The binder covers a largely hydrophobic surface on the helices of V-type ATP synthase subunit E from Spirochaetales, where leucines, isoleucines and aromatic rings are bordered by charged residues. It is a 69-residue minibinder that lays its second helix along this surface, with its first helix touching the edges. All structures and binding effects described here are computed, and none has been measured.

Target sequence: MNELRSTEILDKEIQADARKKAERILVSAKAECESVLNSVPARIEQAKKERISKYDEKIAAFENDQKAAVPLEKERFLVSFIQESINKAIDEYVESLTEEEKLSLVLKQLTKYEKNLKSGKVRAFVYGFDTALVKKALEKRLELVSCEKTEFNKLIVEKSCGNSCKKGIILETEDRSVRCRLTFSELFSQIQDTYRKELYDALFGGRLEK

Starting binder sequence: KKKKKKKKEKKLKKMAKEKAKEIRKLRREMRRDGDGDDDGDRDRERLASALAPAAVAFILYRLHKALMD

Predicted complex (target, then binder):
């Protein structure tokens, strides 16, 4: 091919040489395309693994958040269960008492308010108790303006309610500057507040402290 | 009547003490056993089942004592 020296022969050599170079370029380009295409499955697999790993990390973080929330929820349930057991037992204990004993128990709260109430006249609002029994007991200790029967629903919203919450006495000074609630709900709250640390130490062994 | 109430007070006090002893024993057992998610849940339920009667006995003792005083 390259051995011919006429003008026609030279043109054929140039075309043949150009065709050979073009063929080398196409072969090289084809090899590069095949190399890129052959790498695509591995790159896709790597991207899948990275995406799956990223989602696995998100799932694990979510599960850890749920695992932390579940213990807190169970602890709240345990506290609620214990409180409901206490409320039921208190209701049963109070139901076993005579009306005089129930009134005596409620009136033990009066001692801490008596100084403030003795400075003037007091209105009493009674619900759940015998109004006459309450009046007789209060007249020994306070100067009453009135002692009236009232309804539970109109005066008090109680947070912890059982049958024992349906009995109580509301005392109010004549000028309404002082108002005292003599209720079982208030009594039980005071007992729990007074012995909160002792109760938790007995039950939980220093729940807030080691 | 006062004698009967005083006897009930002593009974409630004794019951509260016995329940407190049971709680302390249970907590020692739970500390030795250590871990496990399933064991942790059963230990909490077992503790709650023992704690409720102990809390009841303690509160009833204090309530009855307030009535006596």

Each step mutates the parent sequence, the best binder up to that point, and is compared with it. Residues numbered up to 69 below are the binder's, and higher numbers are the target's.

The first step, Asp41Gly with Asp69Tyr, is predicted to be tolerated, with no real change. Asp41 gives up its salt bridge to target Lys74, and position 69 loses its backbone hydrogen bond to Lys108. These polar links at the ends of the interface seem to add little, perhaps because water competes for them. The parent sequence stays.

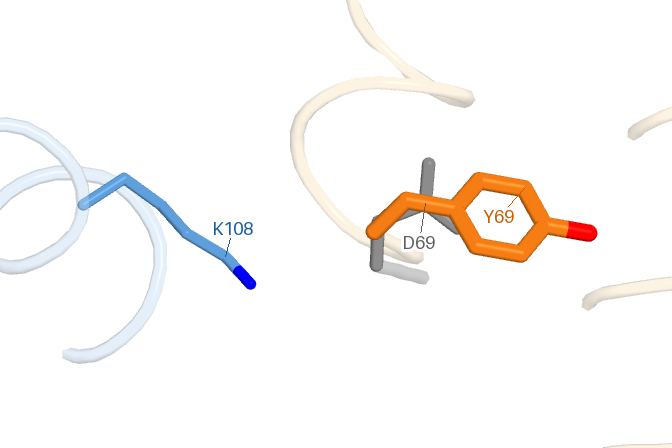
Asp69Tyr beside target Lys108, with the old side chain gray, the new one orange and target residues blue, as in all close-ups. The close-ups each come from a single predicted structure, whose polar contacts are dashed; the discussion ignores those that don't recur across predictions.

Phe58Leu, Arg62Ala and Leu67Ile together are computed to be strongly unfavorable and are dropped. In the parent sequence, Phe58 rests against target Tyr195, Glu198 and Leu199, Arg62 lies on Tyr195 and pairs with Glu198, and Leu67 meets Leu97, Glu101 and Leu105. The variant has no reliable bound structure. Removing both the ring and the charge may undo the grip around Tyr195, but no mutation can be singled out.

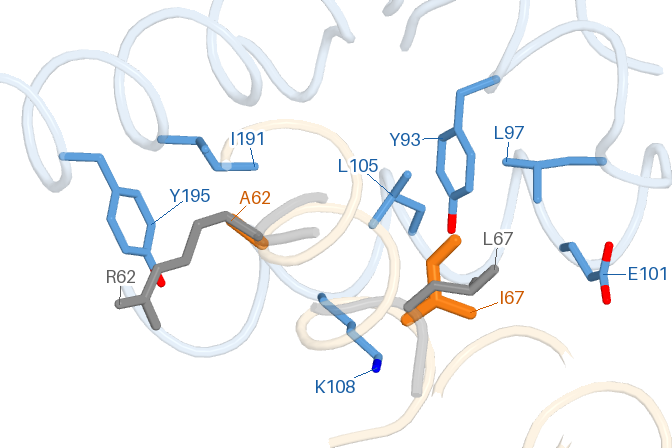
Leu67Ile and Arg62Ala near target Tyr93, Leu105, Lys108 and Tyr195.

Combining Ile23Leu, Ala52Trp and Leu63Thr is predicted to be severely damaging, so the parent sequence stands. The model cannot place this variant with confidence, leaving only the old contacts as clues. Ile23 touches target Leu203, Ala52 faces Phe81, and Leu63 sits among Ile90, Tyr93, Leu105, Phe188 and Ile191. Tryptophan may be too large for an alanine's space, and threonine too small and polar for that hydrophobic pocket.

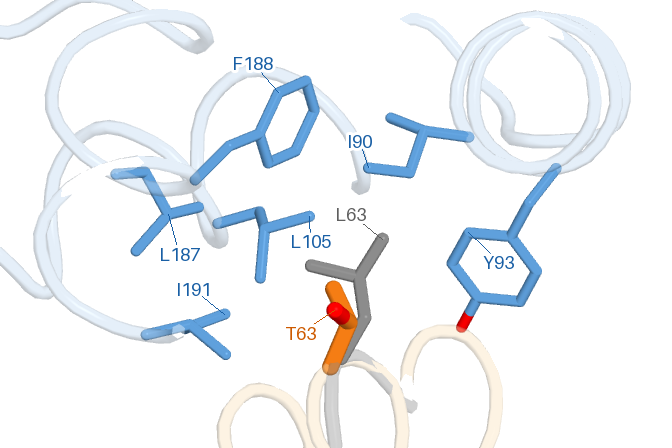
Leu63Thr, overlaid on the earlier design's pose, among target Ile90, Tyr93, Leu105, Phe188 and Ile191.

Ile23Val alone is predicted to be advantageous and enters the parent sequence. Both side chains lie against target Leu203 from the first helix, so the contacts do not explain the gain. With one carbon fewer, valine may simply fit more comfortably.

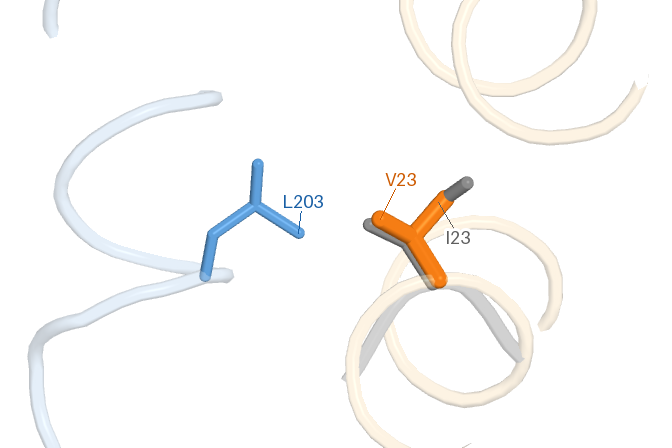
Ile23Val at target Leu203, with the old binder overlaid on the new pose.

The next step brings Lys5Arg, Arg27Trp and Met68Tyr, a set computed to be unfavorable. Arg5 lacks the salt bridge that lysine makes with target Glu101, while the formerly unengaged position 68 now hydrogen bonds to that glutamate. Trp27 touches Phe204 just as arginine does, and binder His64 stops packing against Tyr93. The new hydrogen bond apparently fails to offset the losses, and the set is discarded.

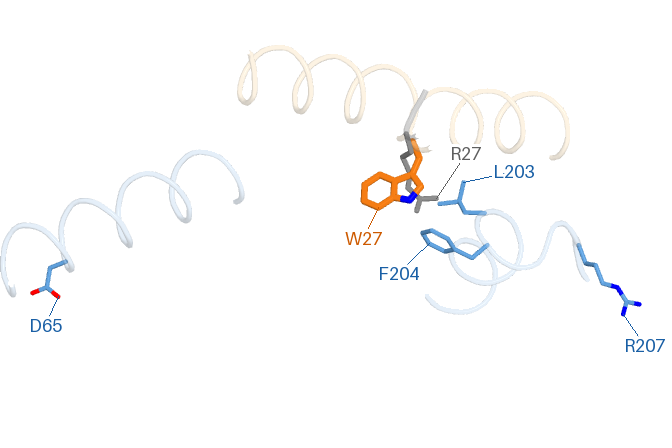
Arg27Trp near target Leu203, Phe204 and Arg207.

Ser49Arg, Leu51Met and Leu63Ile are jointly predicted to be advantageous, and all are carried forward. On the second helix, Met51 keeps target Ile82 and trades Leu203 for Phe204. Ile63 holds on to Ile90, Tyr93 and Ile191 and exchanges Leu105 for Phe188. Position 49 has no lasting target contact before or after. A better fit from similarly sized hydrophobic side chains is plausible, though the credit cannot be divided.

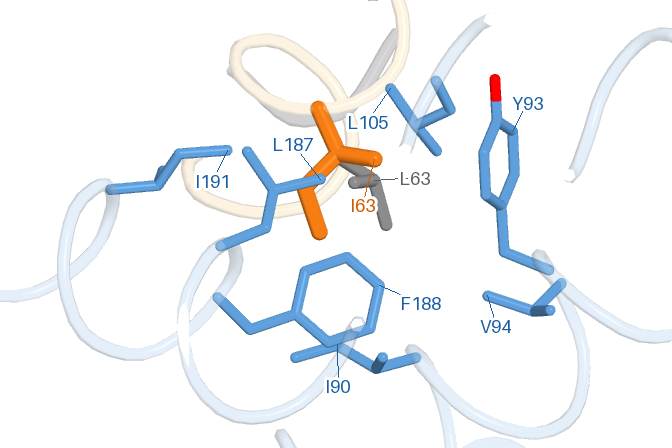
Leu63Ile among target Ile90, Tyr93, Leu105, Phe188 and Ile191.

Val56Ala is predicted to be tolerated, without improving on the parent sequence, which keeps valine. Valine spans target Ser85, Ile86 and Ala89, whereas alanine reaches only Ile86, and binder Leu60 picks up Ile90. That new contact, or alanine's preference for helices, may balance the lost packing.

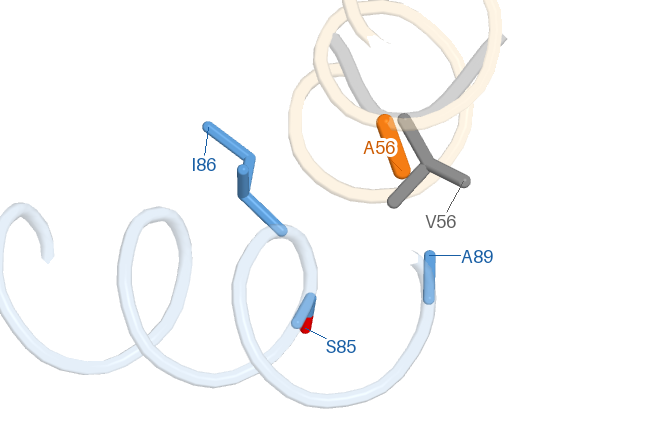
Val56Ala facing target Ser85, Ile86 and Ala89.

The single mutation Ile59Met is computed to be strongly unfavorable and is not kept. Ile59, in the middle of the interface, contacts target Ile86, Ile90 and Gln192. Methionine retains these and also reaches Ile191 and Leu199, so touching more residues does not ensure a better design. The site probably suits a compact, branched side chain, whereas a longer, flexible one may crowd it and costs more to hold still.

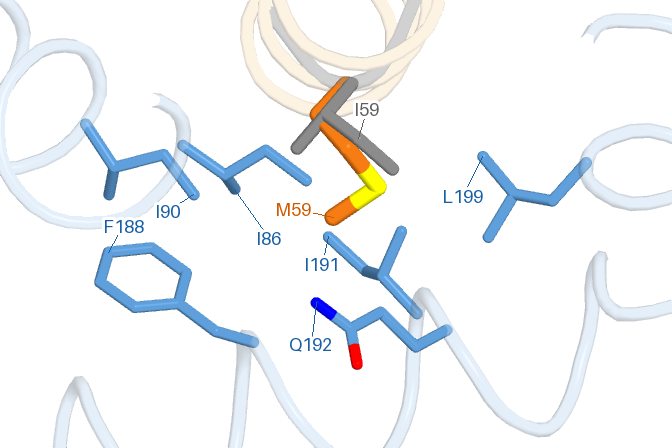
Ile59Met among target Ile86, Ile90, Ile191, Gln192 and Leu199.

Pairing Phe58Val with Leu60Trp is predicted to be highly damaging, and both are dropped. Val58 still touches target Glu198 and Leu199 but loses the phenylalanine's contacts with Tyr195 and Leu208. Trp60 keeps leucine's partners, Ala89 and Tyr93, and adds a hydrogen bond to the Ala89 backbone. Nearby, binder Val56 loses Ile86 and Ile63 loses Ile90, despite some new contacts elsewhere. Shrinking one flank while enlarging the other may unseat the helix.

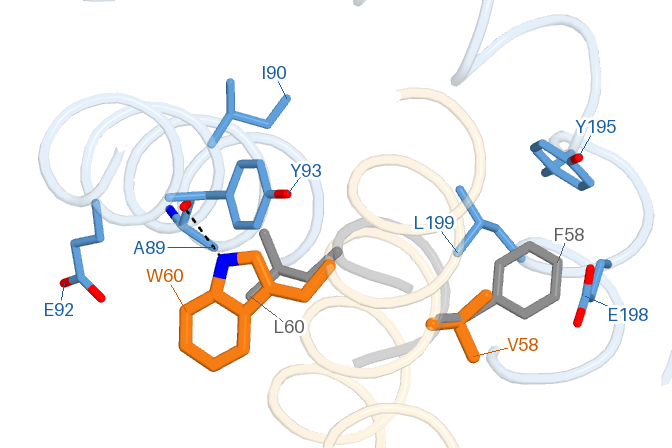
Phe58Val and Leu60Trp near target Ala89, Tyr93, Tyr195, Glu198 and Leu199.

Arg44Gln, Ala52Val and Leu67Val are computed to be unfavorable as a group, leaving the parent sequence in place. Glutamine removes a positive charge near target Lys74, but also the arginine's packing on Leu78. Val52 keeps Phe81 and loses Ile82. Val67 keeps Leu105, swaps Glu101 for Tyr93 and gains a backbone hydrogen bond to Lys108. Lost packing could be responsible, as could valine's poor suitability for helices.

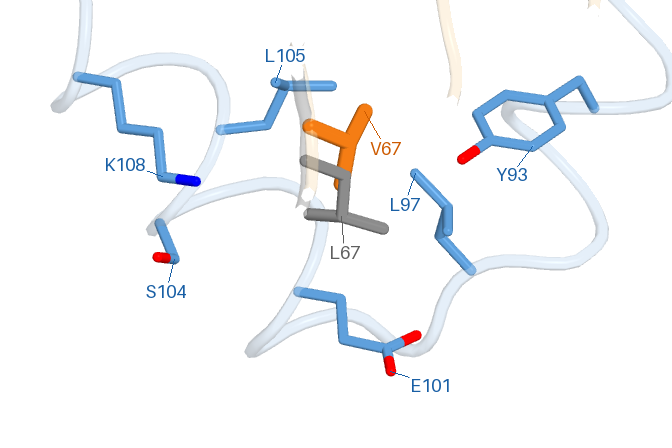
Leu67Val near target Tyr93, Glu101, Leu105 and Lys108.

A step with Lys5Arg, Met51Gly and Leu67Phe is predicted to be damaging and is set aside. Here Arg5 preserves the salt bridge to target Glu101, and Phe67 retains Glu101 and Leu105 while adding a backbone hydrogen bond to Lys108. Gly51 gives up methionine's contacts with Ile82 and Phe204 and only grazes Leu203. Glycine is the likeliest cause, since it strips away hydrophobic bulk and tends to loosen a helix, but it is not tested alone.

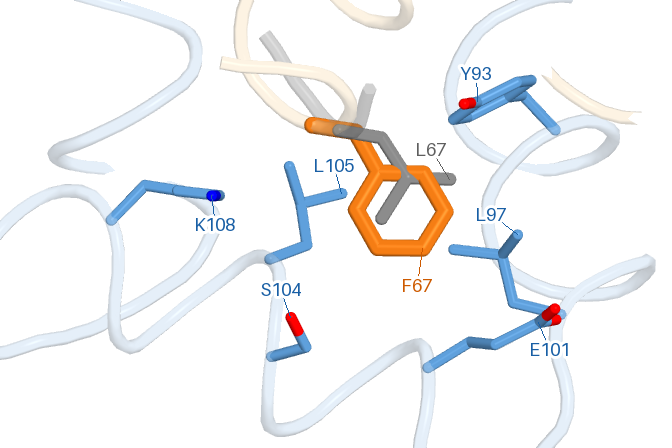
Leu67Phe near target Glu101, Leu105 and Lys108.

Ala54Leu is predicted to be tolerated and about neutral, so alanine stays. Where alanine hardly reaches target Leu203, leucine packs against both it and Ala202. However, binder Ala20, Val23 and Arg24 lose their contacts with those same residues. Leucine seems mostly to take over surface that the first helix already covers.

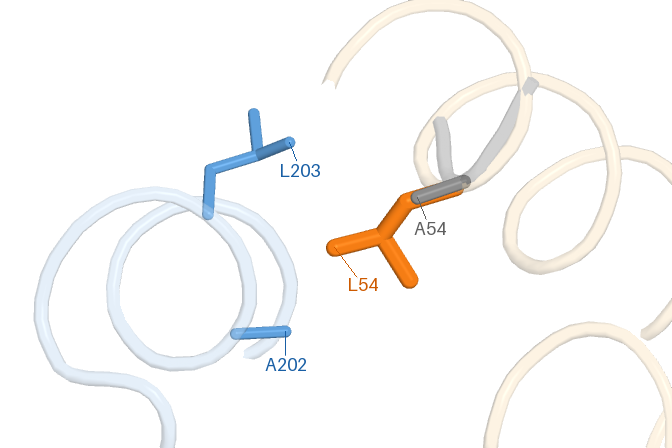
Ala54Leu against target Ala202 and Leu203.

With Arg27His, Asp41Arg and Arg62Tyr, the outcome is computed to be neither favorable nor unfavorable, and the parent sequence is retained. His27 leaves target Phe204 for Gly206 and Arg207 and hydrogen bonds to the Leu203 backbone. Tyr62 still lies against Tyr195 and touches Glu198. The binder shifts, and the salt bridges from positions 5, 41 and 62 all disappear. New packing may compensate, suggesting that none of these charge pairs is indispensable.

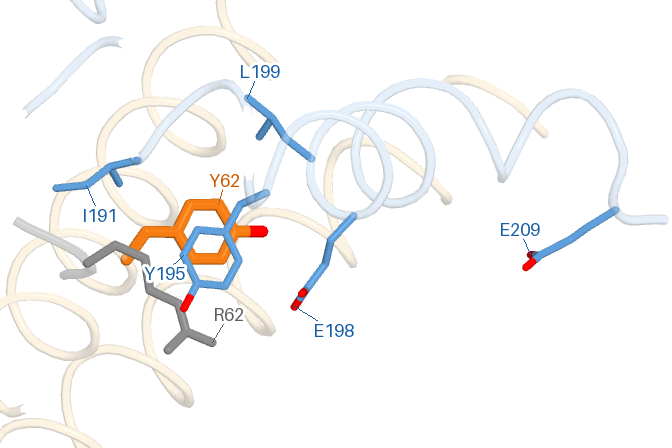
Arg62Tyr near target Tyr195, Glu198 and Leu199.

Lys5Ile, Ala20Ser and Arg27Asn, all on the first helix, are predicted to be damaging and are not adopted. Ile5 cannot form a salt bridge with target Glu101, the more polar Ser20 only brushes Ala202 and Leu203 where alanine packs on Ala202, and the short Asn27 scarcely reaches Phe204. Weakening these together probably loosens this helix's hold on the target.

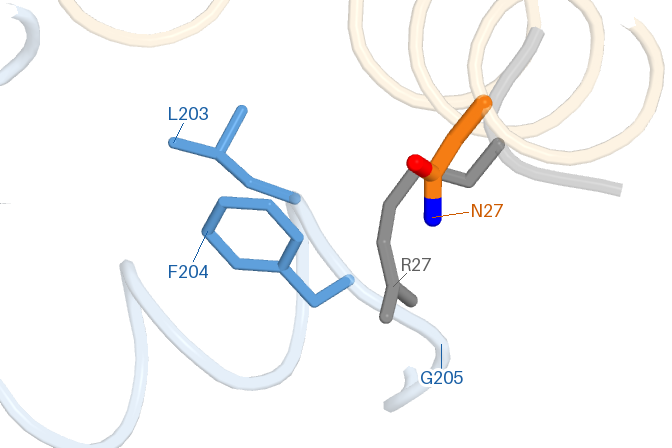
Arg27Asn near target Leu203, Phe204 and Gly205.

Ala20Leu with Glu45Arg is computed to be favorable, and both join the parent sequence. Leu20 extends alanine's contact with target Ala202 to Leu203, while position 45 makes no lasting target contact in either form. Binder Arg44, Leu47 and Met51 gain packing on Phe77, Leu78 and Leu203, respectively. Asp41's salt bridge, Arg24's hydrogen bond to Ala202 and Ala52's contact with Ile82 are lost. Wider hydrophobic coverage may outweigh these losses, although Arg45 could contribute indirectly.

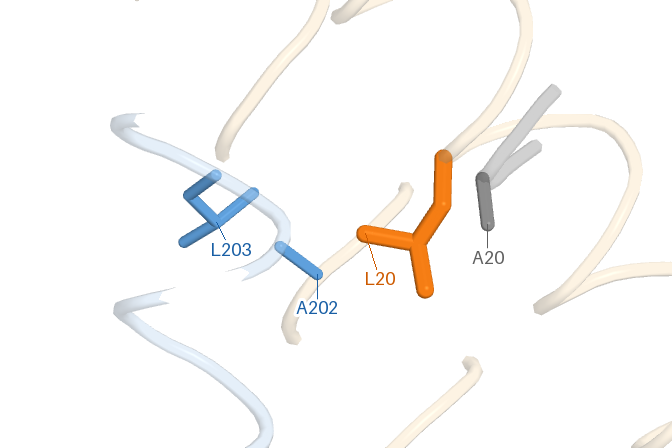
Ala20Leu against target Ala202 and Leu203.

The best design overall carries Ala20Leu, Ile23Val, Glu45Arg, Ser49Arg, Leu51Met and Leu63Ile. It is predicted to be far more favorable than the start, with a confidently modelled interface.

Final binder sequence: KKKKKKKKEKKLKKMAKEKLKEVRKLRREMRRDGDGDDDGDRDRRRLARAMAPAAVAFILYRIHKALMD

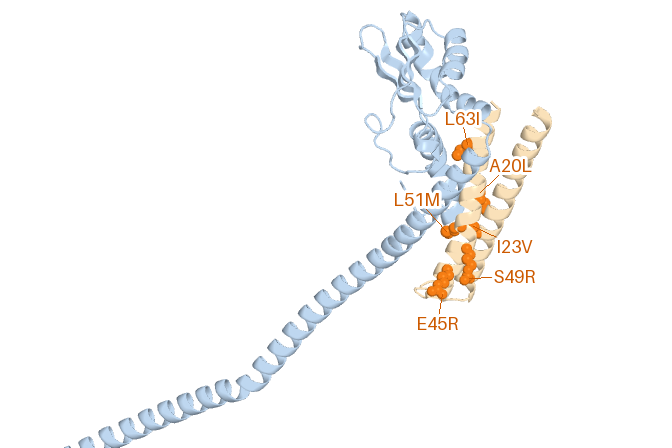
The final complex, with the target pale blue, the binder pale orange and side chains that differ from the start as orange spheres.

On this target, the predictions favor a helix with well-fitted hydrophobic side chains. Its center is Ile59 against target Ile86 and Ile90, and Ile63 against Ile90, Tyr93, Phe188 and Ile191. The best design flanks these with an aromatic ring at 58 by Tyr195, leucines at 60 and 67, methionine at 51 over Ile82 and Phe204, and alanine at 52 facing Phe81. From the first helix, leucine at 20 and valine at 23 cover the Ala202 and Leu203 patch. Positions 54 and 56 allow some change in size, and the peripheral salt bridges appear replaceable.

The clearest thing to avoid is methionine at 59. With less certainty, because they appear only in combinations, the predictions also argue against glycine at 51, larger residues at 52 or 60, smaller ones at 58, polar ones at 20 or 63, and replacing Leu67.